# Minibinder variants against a foamy virus peptidase domain

The binder covered two adjoining surfaces on the Peptidase A9 domain of the simian foamy virus type 3 Pro-Pol polyprotein. Its first and third helices lay against target helices rich in leucine and aromatic residues, while its second helix met strands and loops offering polar partners.

Target sequence: MDPLQLLQPLEAEIKGTKLKAHWDSGATITCVPQAFLEEEVPIKNIWIKTIHGEKEQPVYYLTFKIQGRKVEAEVISSPYDYILVSPSDIPWLMKKPLQLTTLVPLQEYEERLLKQTMLTGSYKEKLQSLFLKYDALWQHWEN

Starting 68-residue minibinder: PYTDRDLFEDVEDYVREISDLVIAANPYDKDPELARIARRNGLRLFKRWYREYGLRDGLLRFLEFASL

In silico complex, binder last:
Amino acid sequence: MDPLQLLQPLEAEIKGTKLKAHWDSGATITCVPQAFLEEEVPIKNIWIKTIHGEKEQPVYYLTFKIQGRKVEAEVISSPYDYILVSPSDIPWLMKKPLQLTTLVPLQEYEERLLKQTMLTGSYKEKLQSLFLKYDALWQHWEN
Amino acid sequence: PYTDRDLFEDVEDYVREISDLVIAANPYDKDPELARIARRNGLRLFKRWYREYGLRDGLLRFLEFASL
Repeated sequence: MDPLQLLQPLEAEIKGTKLKAHWDSGATITCVPQAFLEEEVPIKNIWIKTIHGEKEQPVYYLTFKIQGRKVEAEVISSPYDYILVSPSDIPWLMKKPLQLTTLVPLQEYEERLLKQTMLTGSYKEKLQSLFLKYDALWQHWEN
Repeated sequence: PYTDRDLFEDVEDYVREISDLVIAANPYDKDPELARIARRNGLRLFKRWYREYGLRDGLLRFLEFASL
């Protein structure tokens, strides 16, 4: 599984319906669209802070998929048409080790990143320009 | 010469610019709340790697994570 998915939309599925999920590093509980909760029975209520004040929310137990893997989680209703995923519900995406970062010279590392990036076209060119913009950081560390 | 404060600030700016690039390349620009979440995710991931691996190696791990 590609860990870059945590900064990009994740693929999800609830009750056979495909939708997007977005990881929220600040979420203590996963949120799902209300339409998927209409036939569910709440298991408890919690108090949450929103921009509109503190509000008591029903909590549901739901099974769904994130990136093709089964998730069983306590969830609340979301006003959006996507899932906001708590890190606690996708632990396999939080623990994947990165293997490339300390083994190669910086120039070789940048070349590998440009070859492997999912960015294309002008966005890939912007990535390359950012490598150049911040070259002074690397010169500092290498000298 | 770089001070430690200047170095850290430049690295945070770099992380922010990379996060902004990923956001611009995806459909986050139609949803400002998702863009804010993605920026926060980027900074939190970097700070996790920074604490574990130090500033240089934390930045390298973040760049690999964000660009792949």

All structures and effects were computed, and none was measured in an experiment. Each trial mutated the template, meaning the best design so far. Target residues are labelled as such, and all others belong to the binder.

## Trial 1: L7A, A38F, Y53E, F65N

Predicted affinity after these mutations improved slightly, making this variant the template. In helix 2, E53 formed a new salt bridge with target K96, and F38 leaned on target L7, which alanine had only grazed. A7 largely withdrew from target H140 and W141, while position 65 moved from target L6 to L7. The helix 2 gains may have outweighed the lost bulk, but no mutation was isolated.

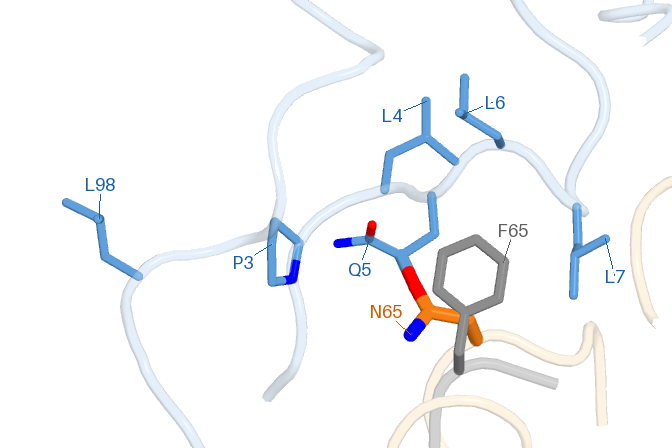
F65N near target L6 and L7, with the old side chain gray, the new one orange and target residues blue. Here and below, any dashes link polar atoms that lie close in one sampled model; only those that persist from model to model count as bonds in the text.

## Trial 2: N41S, R61Y, N65F

With these mutations, the modelled binder was likely looser than the template and was dropped. S41 kept asparagine's hydrogen bonds to target S25 but lost the one to the target W23 backbone. Y61 reached target Q99, and F65 added nonpolar contacts. Serine may have been too short to bridge both partners, though either aromatic substitution could have contributed.

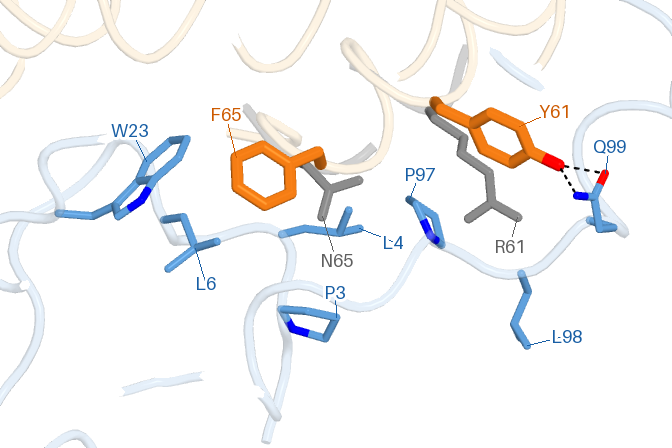
N65F and R61Y near target L6, W23, P97 and Q99.

## Trial 3: Y2M, E53Y

This variant was predicted to bind about as tightly as the template, which stayed. In the N-terminal loop, M2 kept only target L137. Y53 exchanged the salt bridge to target K96 for contact with target L98, suggesting that this charge pair was replaceable.

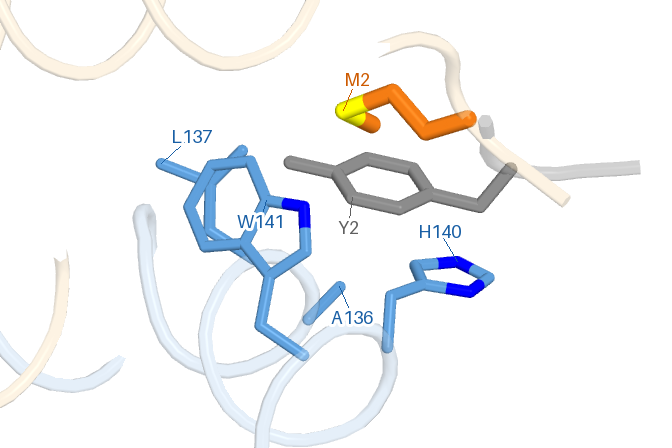
Y2M near target A136, L137, H140 and W141.

## Trial 4: T3N, R40S

Computed affinity after T3N and R40S was unchanged, so the template stood. Position 3 had little contact to lose. S40 gave up arginine's salt bridge to target D24 and only brushed target S25. Salt bridges compete with hydration, which may explain why the loss was tolerated.

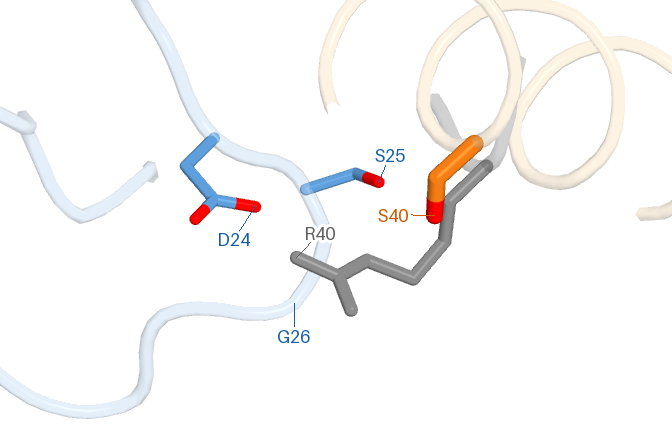
R40S beside target D24, S25 and G26.

## Trial 5: Y2M, E17D

With Y2M and E17D, predicted binding was on par with the template, and neither was kept. Despite being shorter, D17 in helix 1 preserved the salt bridge to target K133 and the hydrogen bond to target Y134. M2 retained tyrosine's neighbours, consistent with the even result.

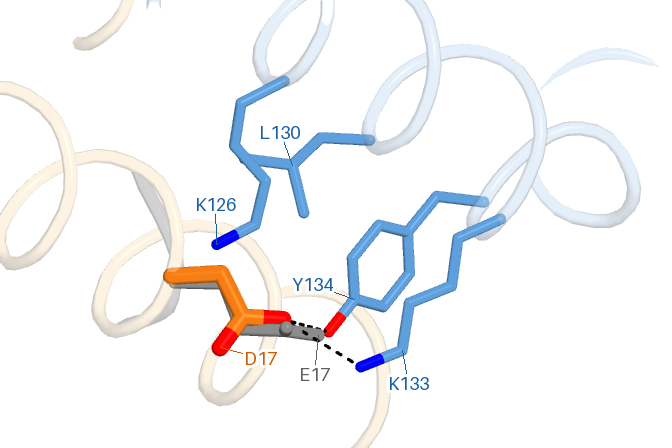
E17D among target L130, K133 and Y134.

## Trial 6: D10L, A25D, E64S

This variant was predicted to bind slightly less tightly than the template and was set aside. L10 gained target L137 and W138, but D25 left target Y123 and placed a charge beside the nonpolar target L119. In helix 3, S64 lost a salt bridge to target R112 and most contact with target Y109. Those costs may have exceeded the leucine's contribution.

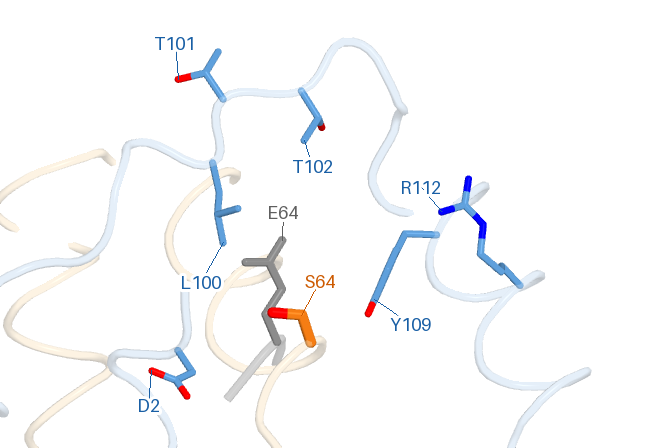
E64S near target L100, Y109 and R112.

## Trial 7: L21Y, L34Q, S67H

Predicted affinity after these mutations fell sharply, and the template remained. Y21 kept leucine's partners, target L119, Y123, K126 and L127, but the binder shifted. Q34 lost leucine's contacts with target H22 and Y82, and position 67 moved from target Q8 to W23. Crowding at 21 or lost hydrophobic contact at 34 could have been responsible.

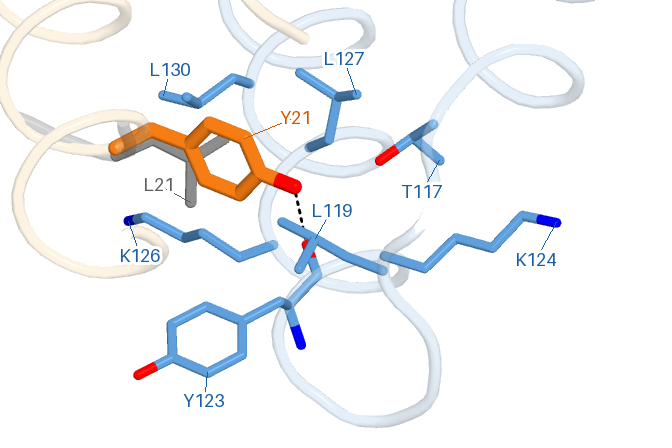
L21Y among target L119, Y123, K126 and L127, with the old binder laid onto the new pose.

## Trial 8: Y14F, L59W, L60M, R61L

With these mutations, the modelled binder was likely level with the template, which was retained. F14 traded target W138 for target L130 and F131, and W59 added target L137. M60 stayed against target Y109, while L61 lost a hydrogen bond to the target P97 backbone. The more hydrophobic face apparently rearranged contacts without net benefit.

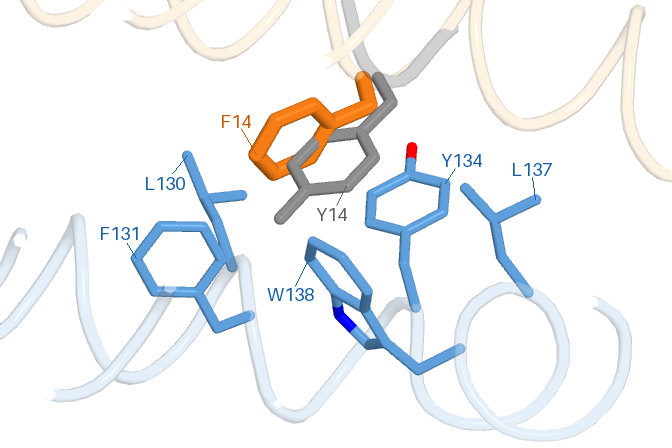
Y14F among target L130, F131, Y134 and W138.

## Trial 9: L21F, N41W, E53L, R56W

This variant was predicted to bind far less tightly than the template and was discarded. It could not be placed reliably, so its contacts were unknown. Tryptophan probably could not reproduce the compact hydrogen bonding of N41 to target W23 and S25. As in trial 7, an aromatic at 21 accompanied a large loss, without being isolated.

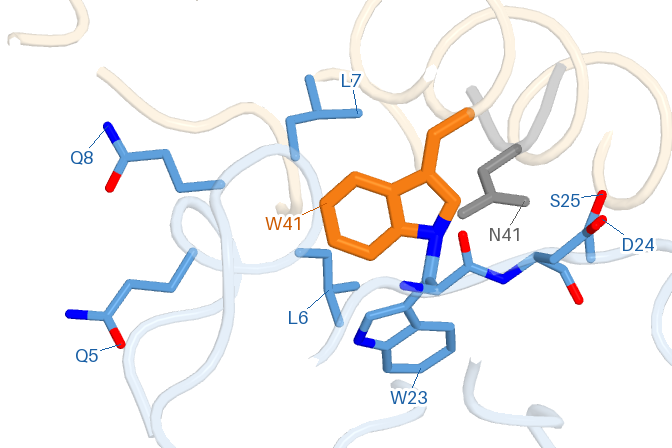
N41W near target L7, W23, D24 and S25.

## Trial 10: A24F, D31F, S67Y

Computed affinity after these mutations was greatly reduced, leaving the template in place. F24 kept its backbone hydrogen bond to target Y123, but F31, in the loop before helix 2, lost aspartate's hydrogen bond to target Y82. Y67 reached beyond target Q8 to target Q5 and M118. The binder shifted, perhaps to accommodate the added rings.

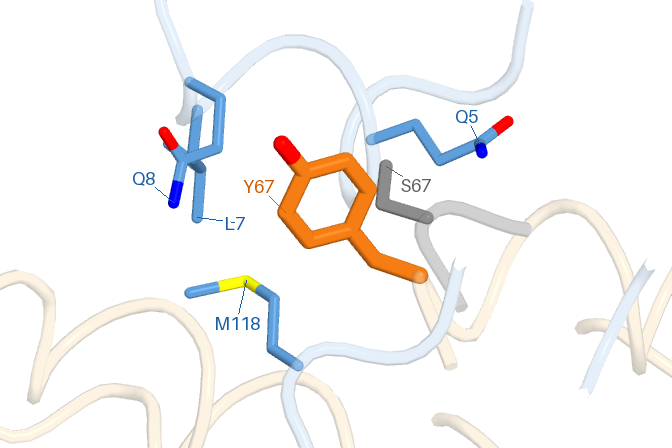
S67Y near target Q5, Q8 and M118.

## Trial 11: Y2N, Y14F, L60Q

With these mutations, predicted binding roughly matched the template, and none was adopted. N2 let go of target A136, L137 and H140, while F14 spread onto target L130, F131 and L137. Q60 lost target W138 but hydrogen-bonded to the target T102 backbone. The ring at position 2 appeared dispensable, although gains elsewhere could have masked a cost.

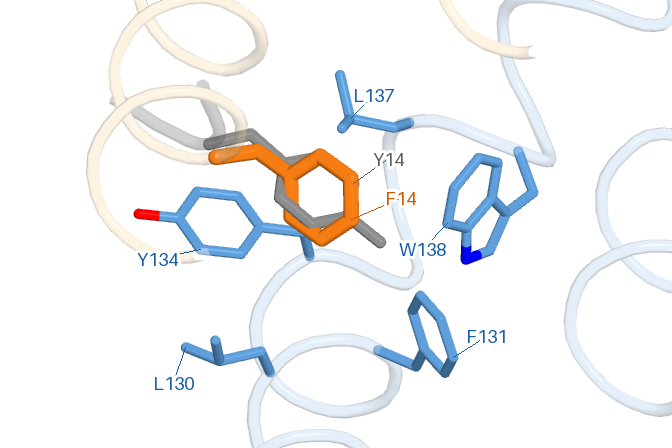
Y14F beside target L130, F131, Y134, L137 and W138.

## Trial 12: Y2M, D10R, Y28D, L45I

This variant was expected to bind about as tightly as the template and did not replace it. The binder shifted, with M2 losing target L137 and R10 gaining it. D28 approached the like-charged target D2, while I45 kept target L7 and W23 and added target S25. Favourable and unfavourable changes may have cancelled.

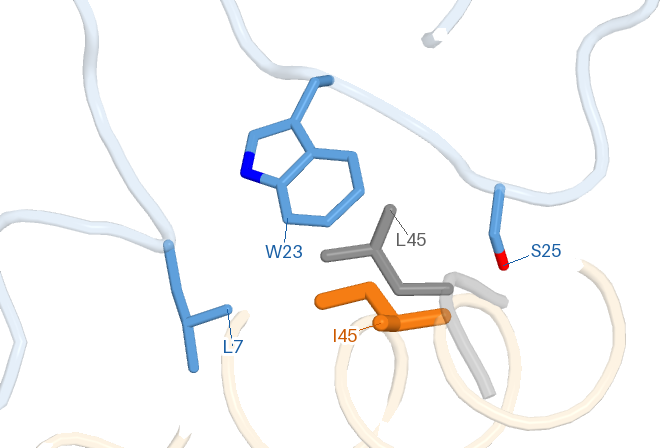
L45I near target L7, W23 and S25, with the old binder laid onto the new pose.

## Trial 13: D4Q, E33W, R61F

Predicted affinity after these mutations was essentially unchanged, and the template stayed. W33 removed an acid from beside target D24 and reached target L84. That apparent gain may have been offset when Q4 lost the hydrogen bond to target H140 and F61 lost the one to target P97.

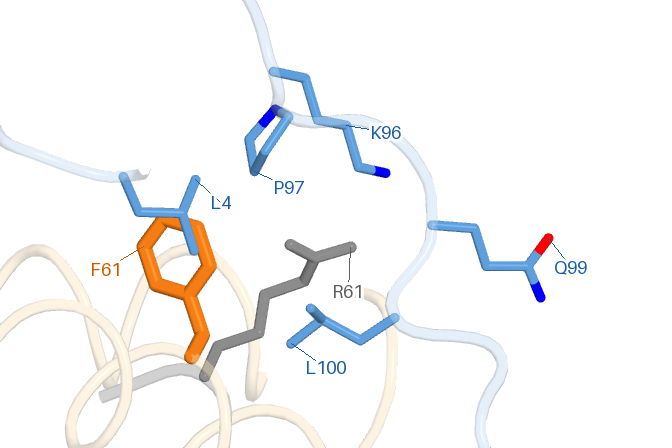
R61F near target L4, P97 and L100.

## Trial 14: Y2M, D29Y, S67G

With these loop mutations, the modelled binder was likely tighter and became the template. M2 and G67 loosened contact with target H140 and Q8, respectively, and Y29 only skimmed target L7 and P9. These light contacts did not explain the gain. Elsewhere, Y28 settled against target P9 and A7 against target W141, so the effect may have been indirect.

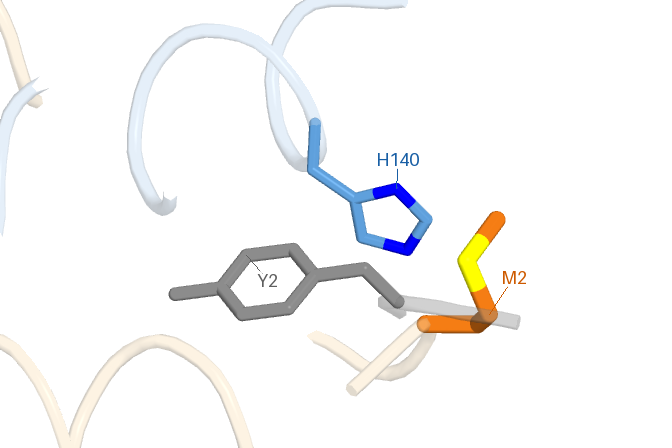
Y2M near target H140, with the old binder laid onto the new pose.

## Trial 15: E17D, L60F

This variant was predicted to bind about as tightly as the new template and was not kept. D17 again held target K133 and Y134. F60 added target L100 and V104 to leucine's contacts, but position 60 seemed permissive, given similar outcomes with methionine and glutamine.

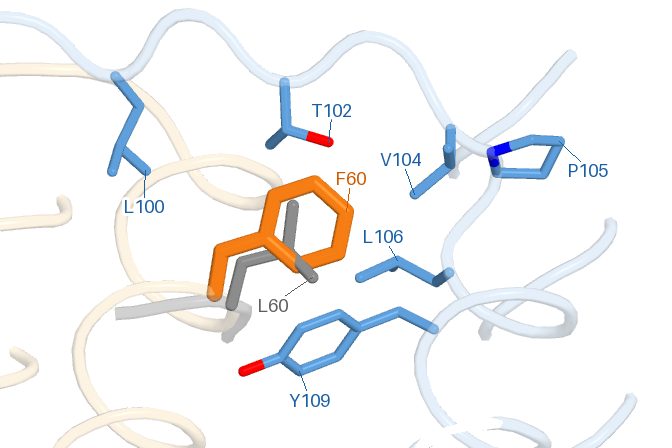
L60F among target L100, V104, L106 and Y109.

## Trial 16: A24I, N65Q, L68Y

Computed affinity after these mutations dropped steeply, and the template stood. No dependable binding arrangement emerged. In the template, A24 had bonded through its backbone to target Y123, N65 had lain against target L4 and L7, and L68 had nestled against target L113 and L127. All three replacements were larger, so crowding was plausible but unproven.

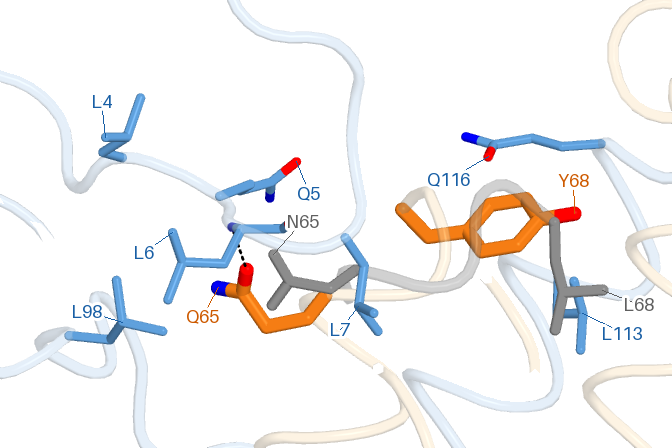
N65Q and L68Y near target L4, L7, L113 and Q116.

## Trial 17: V11G, L45I

With V11G and L45I, predicted binding was tighter than for the template, and both were kept. G11 surrendered most of valine's contact with target W138, and I45 held target L7 and W23 while losing target L6. Meanwhile, D10 reached target W138, D13 met target Y134, and Y29 hydrogen-bonded to the target L7 backbone. Glycine usually destabilises helices, but here it may have let helix 1 settle differently. Neither mutation was tested alone.

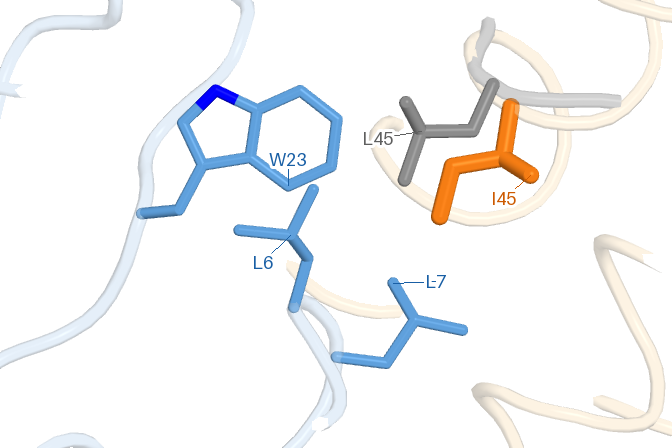
L45I beside target L6, L7 and W23.

## The best design and what the predictions favor

The trial 17 variant ranked highest, with predicted binding far better than the start. It carried Y2M, L7A, V11G, D29Y, A38F, L45I, Y53E, F65N and S67G.

Final sequence: PMTDRDAFEDGEDYVREISDLVIAANPYYKDPELARIFRRNGLRIFKRWYREEGLRDGLLRFLENAGL

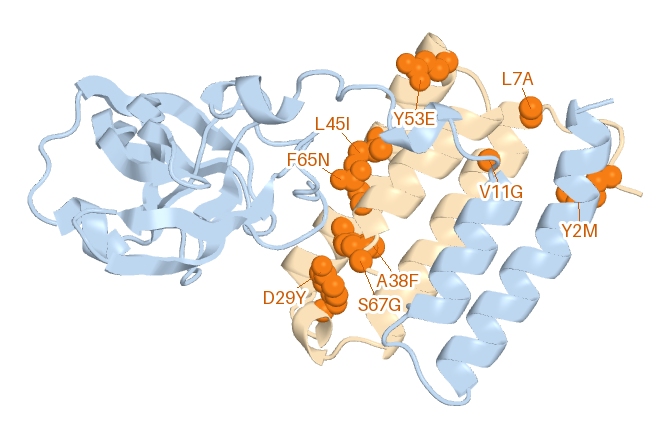
The final complex, with the target pale blue, the binder pale orange and side chains differing from the start as orange spheres.

Against the target helices, the predictions favored a largely hydrophobic face. This meant an aromatic at 14 beside target Y134, leucine at 21 and 68 near target L127, and nonpolar residues at 55, 59 and 63 along target W141, W138 and Y109. Either acid at 17 paired with target K133.

On the strands and loops, the favored designs kept N41 bonded to target W23 and S25, with D31 and L34 at target Y82. In the best design, F38 and I45 covered target L7, and positions 7, 11 and 67 were small. Positions 2, 40, 53 and 60 tolerated different chemistry.

Every large predicted loss involved added bulk at two or more of positions 21, 24, 41, 65, 67 and 68. Although the grouped mutations left individual causes uncertain, the predictions favored keeping those positions compact and avoiding new aromatic rings there.